The target is a DUF3592 domain-containing protein from Verrucomicrobiae.

Target sequence: MRDVKNDSSPNPLKTPLHLAGRIWKAFLGLGIATAGCIFAQYLWGSYERAAEMDSWIELPCIIETTNIDDSQLNQRGVPKYILTVTYRYSHEGKERTSDRVKRLPTEGSDPRKVKNKEKRYPVGTETVCYVKPDDPAFAILKKDSKAGLYSIWFPCLFIVGGAGMTLSALFRRN

Starting minibinder: NGSGDEEEEEEEKKKKYAELKEIQDEAMDTYVKFIQDPDNTELGLKLFALQIKHFKIFKEILQD

Folding the sequences together gives this model.
């Protein structure tokens, strides 16, 4: 018998089961709260990146090339479609070229969705790009969404609920 | 000129937000039951699963 289950607890009828149940409940609560924290940090980081882009410099640009690269495969050997858009802009008298549509590469397994996004960037189109003030070679065509902040209440529910479950298990409140 | 394709993409986005709302509503209903019975590990596990499902869909929205 394990020492925990055979200890000299004053409540022998339910001591091993009661302790094991409390430990399990504390771990489950901790897991829920930890996952909530990770999700909240992800959403907050997403918002901070999008909010920082409010300071980026809006410049006119012209689309030079637009195509879909289907030469790569994902981890399962299925074709991965990557939208490649190059555009030219001028910053402080210097001509620059960027190939970034969004901060992260535009890719997917559904060729229809990637092709629909390609239609947004016809060659020769005059549009706007957003240039990072600290690194003028870094430009994008579409800013990150601030939507993450509006959903942060959801993981916060699990942080509170998970913490409450953990505290209850530790302090014998139920 | 691509108007039909833009409309289809907008409809798909609306579907994702509707799915999020369904998950949020179910999570709120489950959470209300959970605060009344905080020792119920089945409800806790359900909340954990809903949290993961919500995160996966919202991550797709943010990356789109």
């Amino acid at each position: 018998m394990r020492d925990v289950k055979n200890d000299s607890s004053p409540n022998p009828l339910k001591t091993p089961l009661h302790l094991a149940g409390r430990i399990w409940k504390a771990f489950l609560g901790l897991g829920i709260a930890t996952a909530g924290c990770i999700f909240a940090q992800y959403l907050w980081g997403s918002y901070e990146r999008a909010a920082e882009m409010d300071s980026w410099i809006e410049l006119p640009c012209i689309i030079e090339t637009t195509n879909i690269d289907d030469s790569q495969l994902n981890q399962r050997g299925v074709p991965k479609y990557i939208l490649t858009v190059t555009y030219r802009y001028s910053h402080e008298g210097k001509e620059r070229t960027s190939d970034r549509v969004k901060r992260l590469p535009t890719e997917g397994s559904d060729p229809r969705k990637v092709k629909n996004k390609e239609k947004r960037y016809p060659v020769g189109t005059e549009t706007v790009c957003y240039v990072k003030p600290d690194d003028p070679a870094f430009a994008i065509l579409k800013k990150d969404s601030k939507a993450g902040l509006y959903s942060i209440w959801f993981p916060c529910l699990f942080i509170v609920g998970g913490a409450g479950m953990t505290l209850s298990a530790l302090f014998r409140r139920n | 000129n691509g108007s039909g394709d833009e409309e289809e993409e907008e409809e798909e986005k609306k579907k994702k937000y509707a799915e999020l709302k369904e998950i949020q509503d179910e999570a709120m209903d489950t959470y209300v039951k959970f605060i009344q019975d905080p020792d119920n590990t089945e409800l806790g596990l359900k909340l954990f699963a809903l949290q993961i499902k919500h995160f996966k869909i919202f991550k797709e929205i943010l990356q789109d």

All structures and binding effects described here come from computational prediction, not measurement.

## Step 1: Positions 48 and 59

The mutations F48M and K59R are predicted to be neutral, so the starting design remains the current lead. Met48 reaches the target's Gly31 and Ile32 as phenylalanine does, but misses Ala35. Arg59, like lysine, lies against the target's Tyr42.

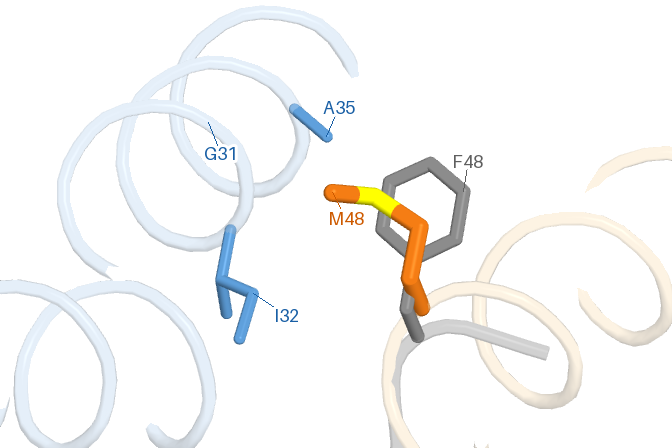
F48M beside target Gly31, Ile32 and Ala35, with the old side chain gray, the new one orange and target residues blue. Throughout, dashed lines are the polar contacts of just the one model drawn; only those that persist from model to model count as bonds in the text.

## Step 2: Positions 9, 12, 55 and 62

Together, E9D, E12P, F55V and L62A are predicted to impair binding and are dropped. No reliable complex emerges. In the lead, Glu9 and Glu12 form salt bridges with the target's Arg120 and Lys113, while Phe55 and Leu62 both meet its Tyr42. Shrinking those hydrophobic side chains or putting proline in a helix could each be costly.

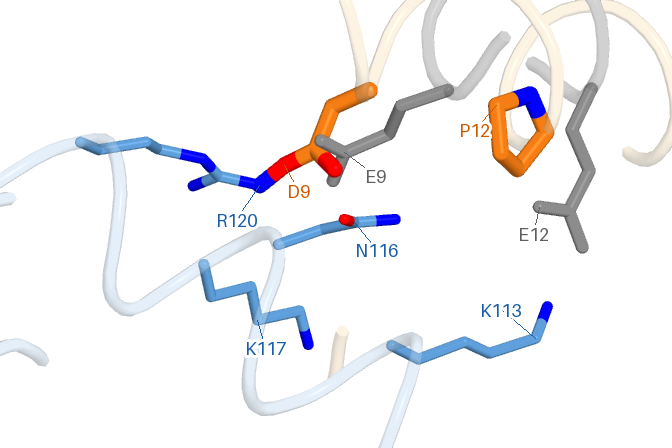
E9D and E12P with target Lys113, Asn116, Lys117 and Arg120.

## Step 3: Positions 5, 24, 27 and 50

D5L, Q24R, A27E and L50I are predicted to leave binding about the same and are not kept. Leu5 still touches the target's Lys119 but cannot form aspartate's salt bridge. Arg24 trades contact with target Trp153 for a hydrogen bond to Ser151, and position 27 shifts from Phe154 to Phe158. Position 50 has no steady contact either way. Gains and losses may cancel.

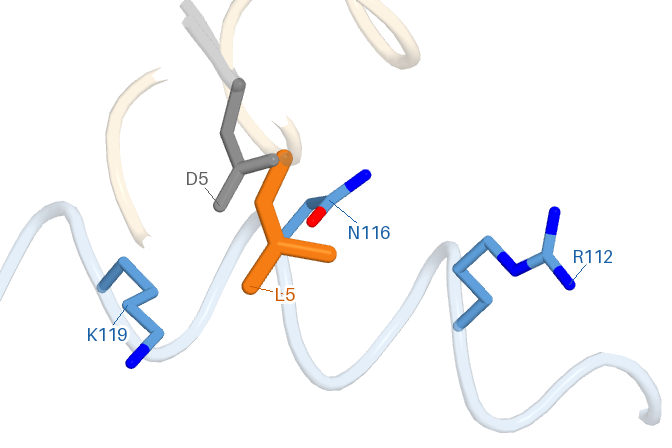
D5L with target Arg112, Asn116 and Lys119.

## Step 4: Positions 8 and 24

The pair E8D and Q24A is predicted to be neutral, and the lead stands. The shorter Asp8 loses the salt bridge to target Arg112. Ala24 only grazes target Phe154, where glutamine meets both it and Trp153. These contacts seem dispensable.

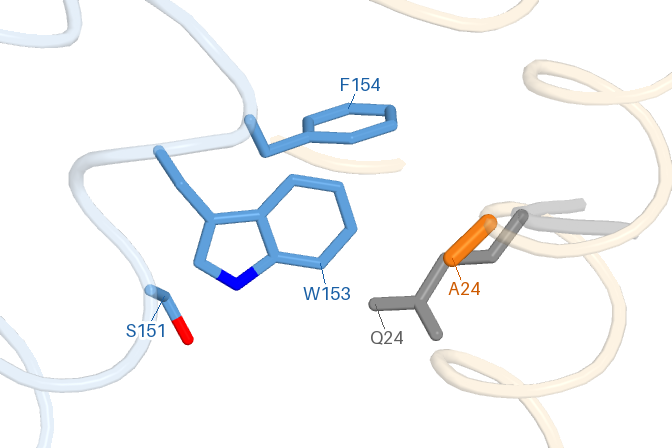
Q24A with target Ser151, Trp153 and Phe154.

## Step 5: Positions 24 and 31

Q24E with Y31F is predicted to improve binding, giving a new lead. Glu24 keeps glutamine's contacts. Lacking a hydroxyl, Phe31 loses the hydrogen bond to the backbone of target Leu157, and rests against Leu157 and Val160 instead of Leu157 and Gly161. In the binder's loop, Pro38 and Asp39 now engage target Ser168. That adjustment may help, but neither mutation can be credited alone.

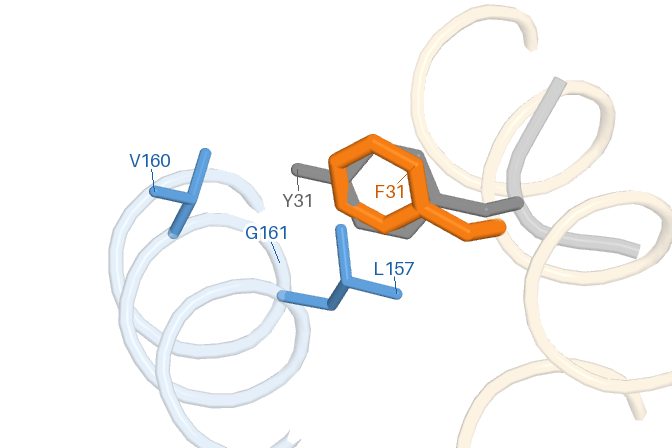
Y31F with target Leu157, Val160 and Gly161.

## Step 6: Positions 24 and 34

E24L and F34L are predicted to be deleterious and are discarded. The complex cannot be modelled with confidence. In the lead, Glu24 lies against target Trp153 and Phe154, and Phe34 covers Gly161 and Met165. A flat ring may fit over glycine better than a branched leucine, though the mutation at 24 could also be responsible.

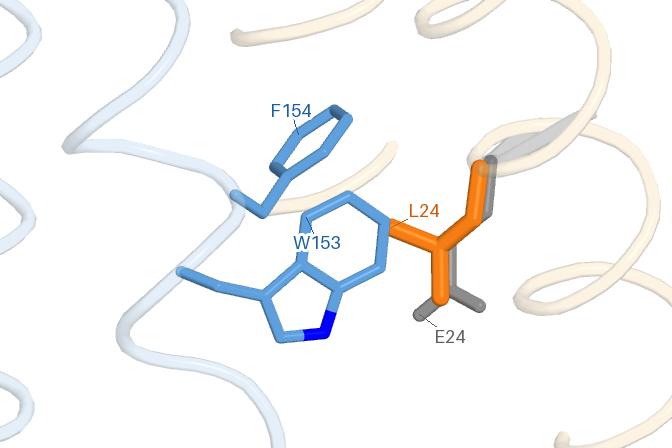
E24L with target Trp153 and Phe154.

## Step 7: Positions 38 and 51

Combining P38I and Q51L is predicted to be beneficial, and both carry forward. In the loop, Ile38 meets target Gly164 and Met165, where proline touches Ser168. In the second helix, Leu51 gives up glutamine's hydrogen bond to the backbone of target Gly36, keeps Ala35 and Phe158, and adds Phe39 and Phe154. A nonpolar side chain plausibly suits this ring-lined pocket, though Ile38 may share the credit.

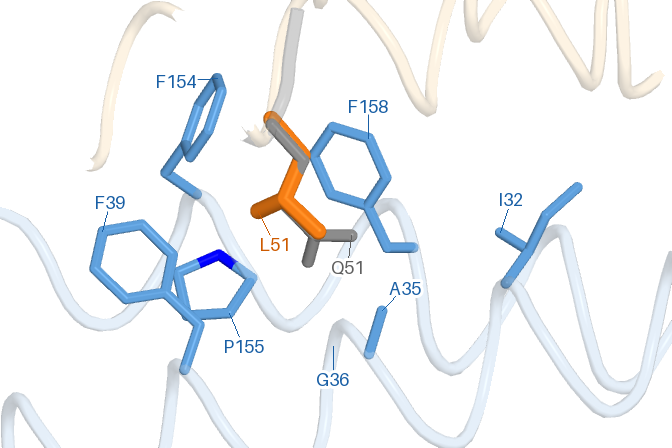
Q51L among target Ile32, Ala35, Gly36, Phe39, Phe154, Pro155 and Phe158.

## Step 8: Positions 9 and 51

E9Q and L51K are predicted to impair binding severely, so the lead is unchanged. Gln9 replaces the salt bridge to target Arg120 with a hydrogen bond to the backbone of Asn116. Lys51 still reaches the target's three phenylalanines but loses Ala35. Burying a charge in a hydrophobic pocket is a likely cost, possibly compounded by the lost salt bridge.

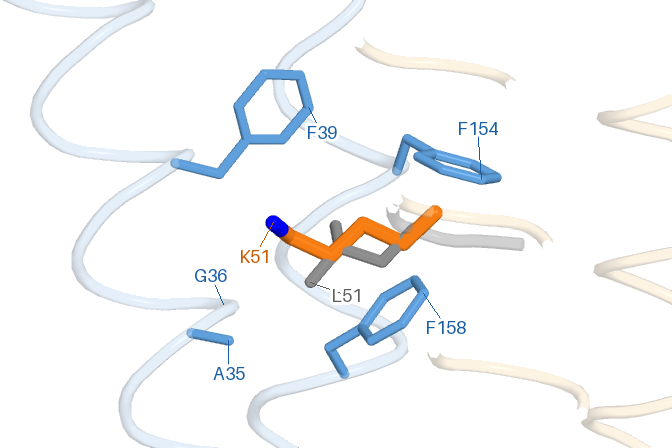
L51K with target Ala35, Gly36, Phe39, Phe154 and Phe158.

## Step 9: Positions 8 and 27

E8W plus A27F is predicted to be strongly deleterious and is set aside. No dependable binding arrangement is found. Tryptophan cannot replace Glu8's salt bridge to target Arg112, but step 4 loses that bridge at little cost. Ala27 sits against target Phe154, and while glutamate is tolerated there in step 3, a rigid ring may not fit. The bulk of Trp8 is another possibility.

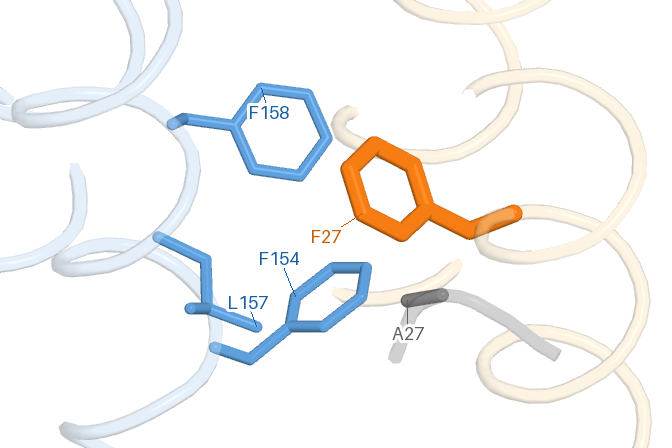
A27F with target Phe154, Leu157 and Phe158.

## Step 10: Positions 2 and 31

G2P and F31Y are predicted to improve binding, and this design becomes the current lead. Neither glycine nor proline at position 2 makes steady target contact here. The restored Tyr31 leaves target Val160, lies against Leu157 and Gly161, and hydrogen-bonds to the backbone of both. The binder's Thr41 and Leu45 also pick up target Trp24. Since the opposite swap is part of the gain in step 5, the hydroxyl's value may depend on context, or the accompanying mutations may matter more.

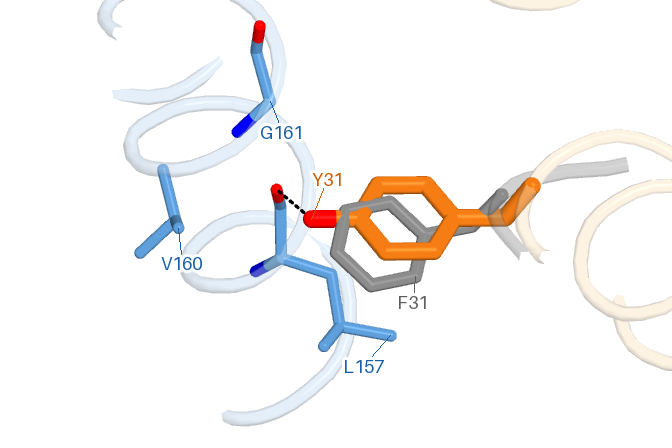
F31Y with target Leu157, Val160 and Gly161.

## Step 11: Positions 24, 34, 40 and 58

The set E24L, F34L, N40D and F58Y is predicted to impair binding greatly and is not adopted. As in step 6, which shares the two leucines, the modelled complex is unreliable. In the lead, Asn40 only brushes target Met165, while Phe58 nestles among Phe39, Leu43, Ala147, Gly148 and Ser151. An added hydroxyl might crowd that site, but the leucine pair could explain the result without it.

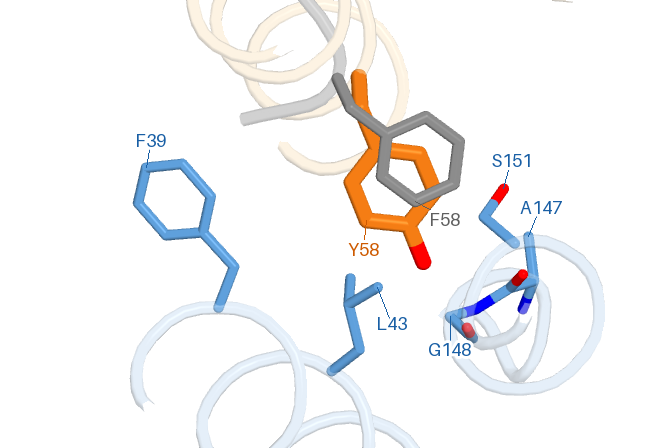
F58Y with target Phe39, Leu43, Ala147, Gly148 and Ser151.

## Step 12: Positions 5, 6, 58 and 64

D5G, E6K, F58M and D64I are together predicted to be beneficial, and all four enter the lead. Position 5 remains marginal, while Lys6 gains a contact with target Arg120. Met58 retains only Phe39 and Ala147 from phenylalanine's target contacts. Ile64 exchanges aspartate's bonds to target Lys102 and Lys117 for a hydrogen bond from its own backbone to Lys142.

Elsewhere in the binder, Glu9 adds a salt bridge to target Lys142, Leu51 reaches Pro155, and Leu62 reaches Ala147. Flexible methionine may let the helix settle differently, but the four effects cannot be separated.

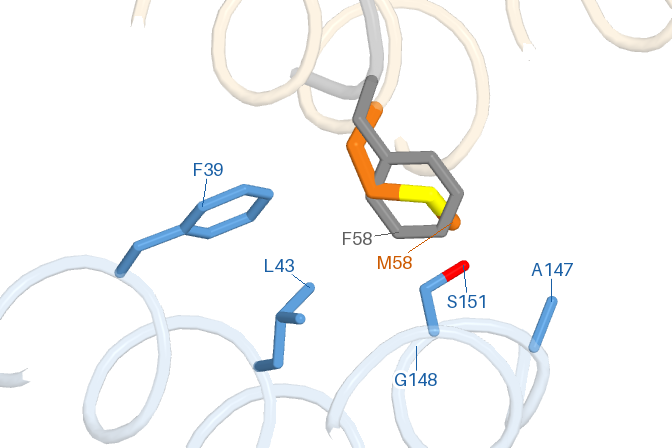
F58M with target Phe39, Leu43, Ala147, Gly148 and Ser151.

## Step 13: Positions 2 and 62

P2M with L62T is predicted to be deleterious, and neither is retained. Pro2 now rests on target Pro122 in the lead, whereas Met2 merely skims Lys119. Thr62 hydrogen-bonds to target Tyr42 but loses leucine's packing against Tyr42, Ala147 and Gly148. The polar bond may be a poor substitute for that nonpolar coverage.

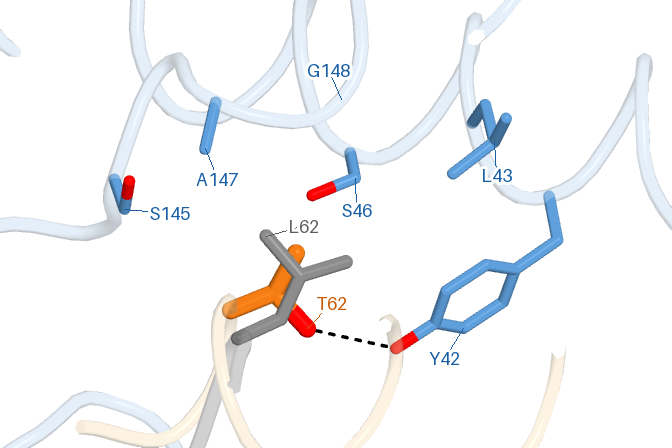
L62T with target Tyr42, Leu43, Ser46, Ser145, Ala147 and Gly148.

## Step 14: Positions 36 and 39

Q36K and D39G are predicted to have little effect on binding, so the lead stays. Position 36 has no steady partner before or after. Gly39 gives up aspartate's hydrogen bond to target Ser168 and salt bridge to Arg172. These bonds may be worth little at the edge of the interface, or a new salt bridge from binder Glu8 to target Lys119 may compensate.

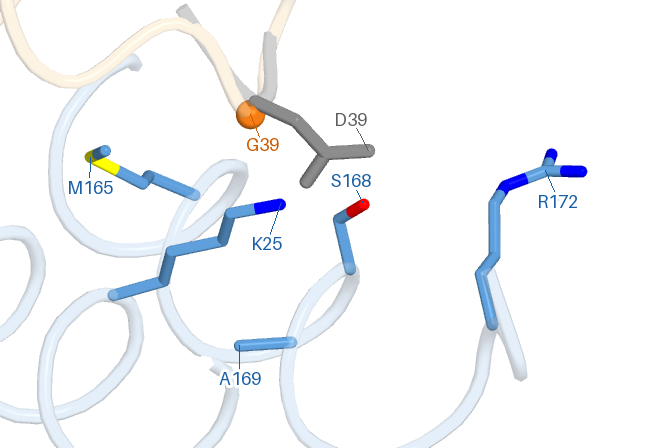
D39G with target Lys25, Met165, Ser168, Ala169 and Arg172.

## Step 15: Positions 45 and 48

L45F and F48Y are predicted to be neutral and are left out. Phe45 meets target Trp24 and Leu28 just as leucine does, and Tyr48 keeps phenylalanine's contacts with Ile32 and Ala35. The larger side chains fit but find no new partners.

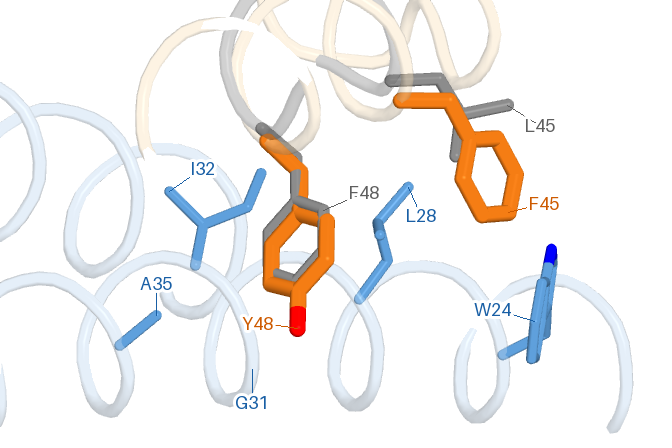
F48Y and L45F with target Trp24, Leu28, Gly31, Ile32 and Ala35.

## Step 16: Positions 16 and 39

K16L with D39G is predicted to leave binding essentially unchanged, and the lead holds. Neither lysine nor leucine at 16 steadily touches the target. Gly39 again sheds the bonds to target Ser168 and Arg172, supporting the idea that they are optional.

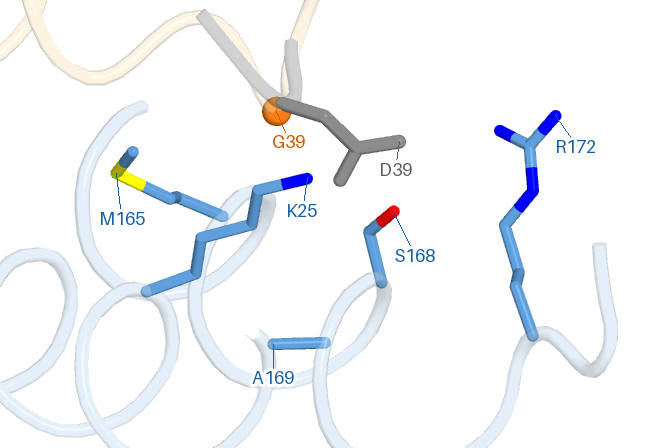
D39G beside target Lys25, Met165, Ser168, Ala169 and Arg172.

## What the target wants

The best design comes from step 12 and carries G2P, D5G, E6K, Q24E, P38I, Q51L, F58M and D64I. It is predicted to bind far better than the start, with a confidently modelled interface.

Final sequence: NPSGGKEEEEEEKKKKYAELKEIEDEAMDTYVKFIQDIDNTELGLKLFALLIKHFKIMKEILQI

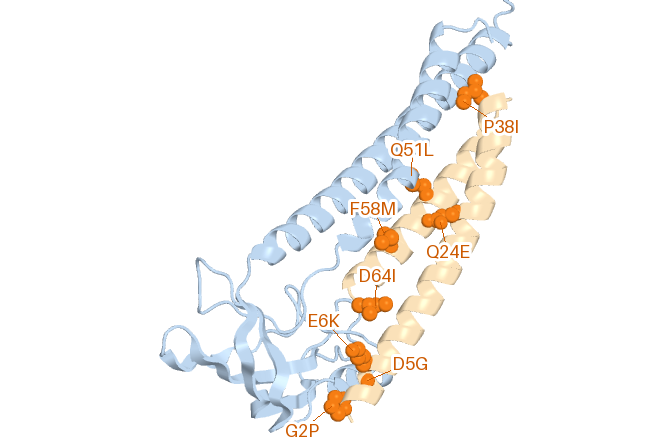
The final complex, with the target pale blue, the binder pale orange and side chains that differ from the start as orange spheres.

The predictions favor broad nonpolar coverage of the target's helices, though mutations always come in groups, so individual roles are inferred. At the center, binder Leu51 fills the pocket formed by target Ala35, Phe39, Phe154, Pro155 and Phe158. Binder Phe55, Met58 and Leu62 extend this hydrophobic surface toward target Tyr42 and Ala147. Aromatic rings at binder positions 31 and 34, together with Ile38, cover the target stretch from Leu157 to Met165. Positions 45 and 48 accept several large, mostly nonpolar side chains.

Among the binder's polar contacts, Glu9's salt bridges to target Arg120 and Lys142 look worth keeping, while those of Glu8 and Asp39 appear expendable. The predictions disfavor designs with a charge at 51, smaller side chains at 55 and 62, proline at 12, bulky rings at both 8 and 27, or leucine at both 24 and 34.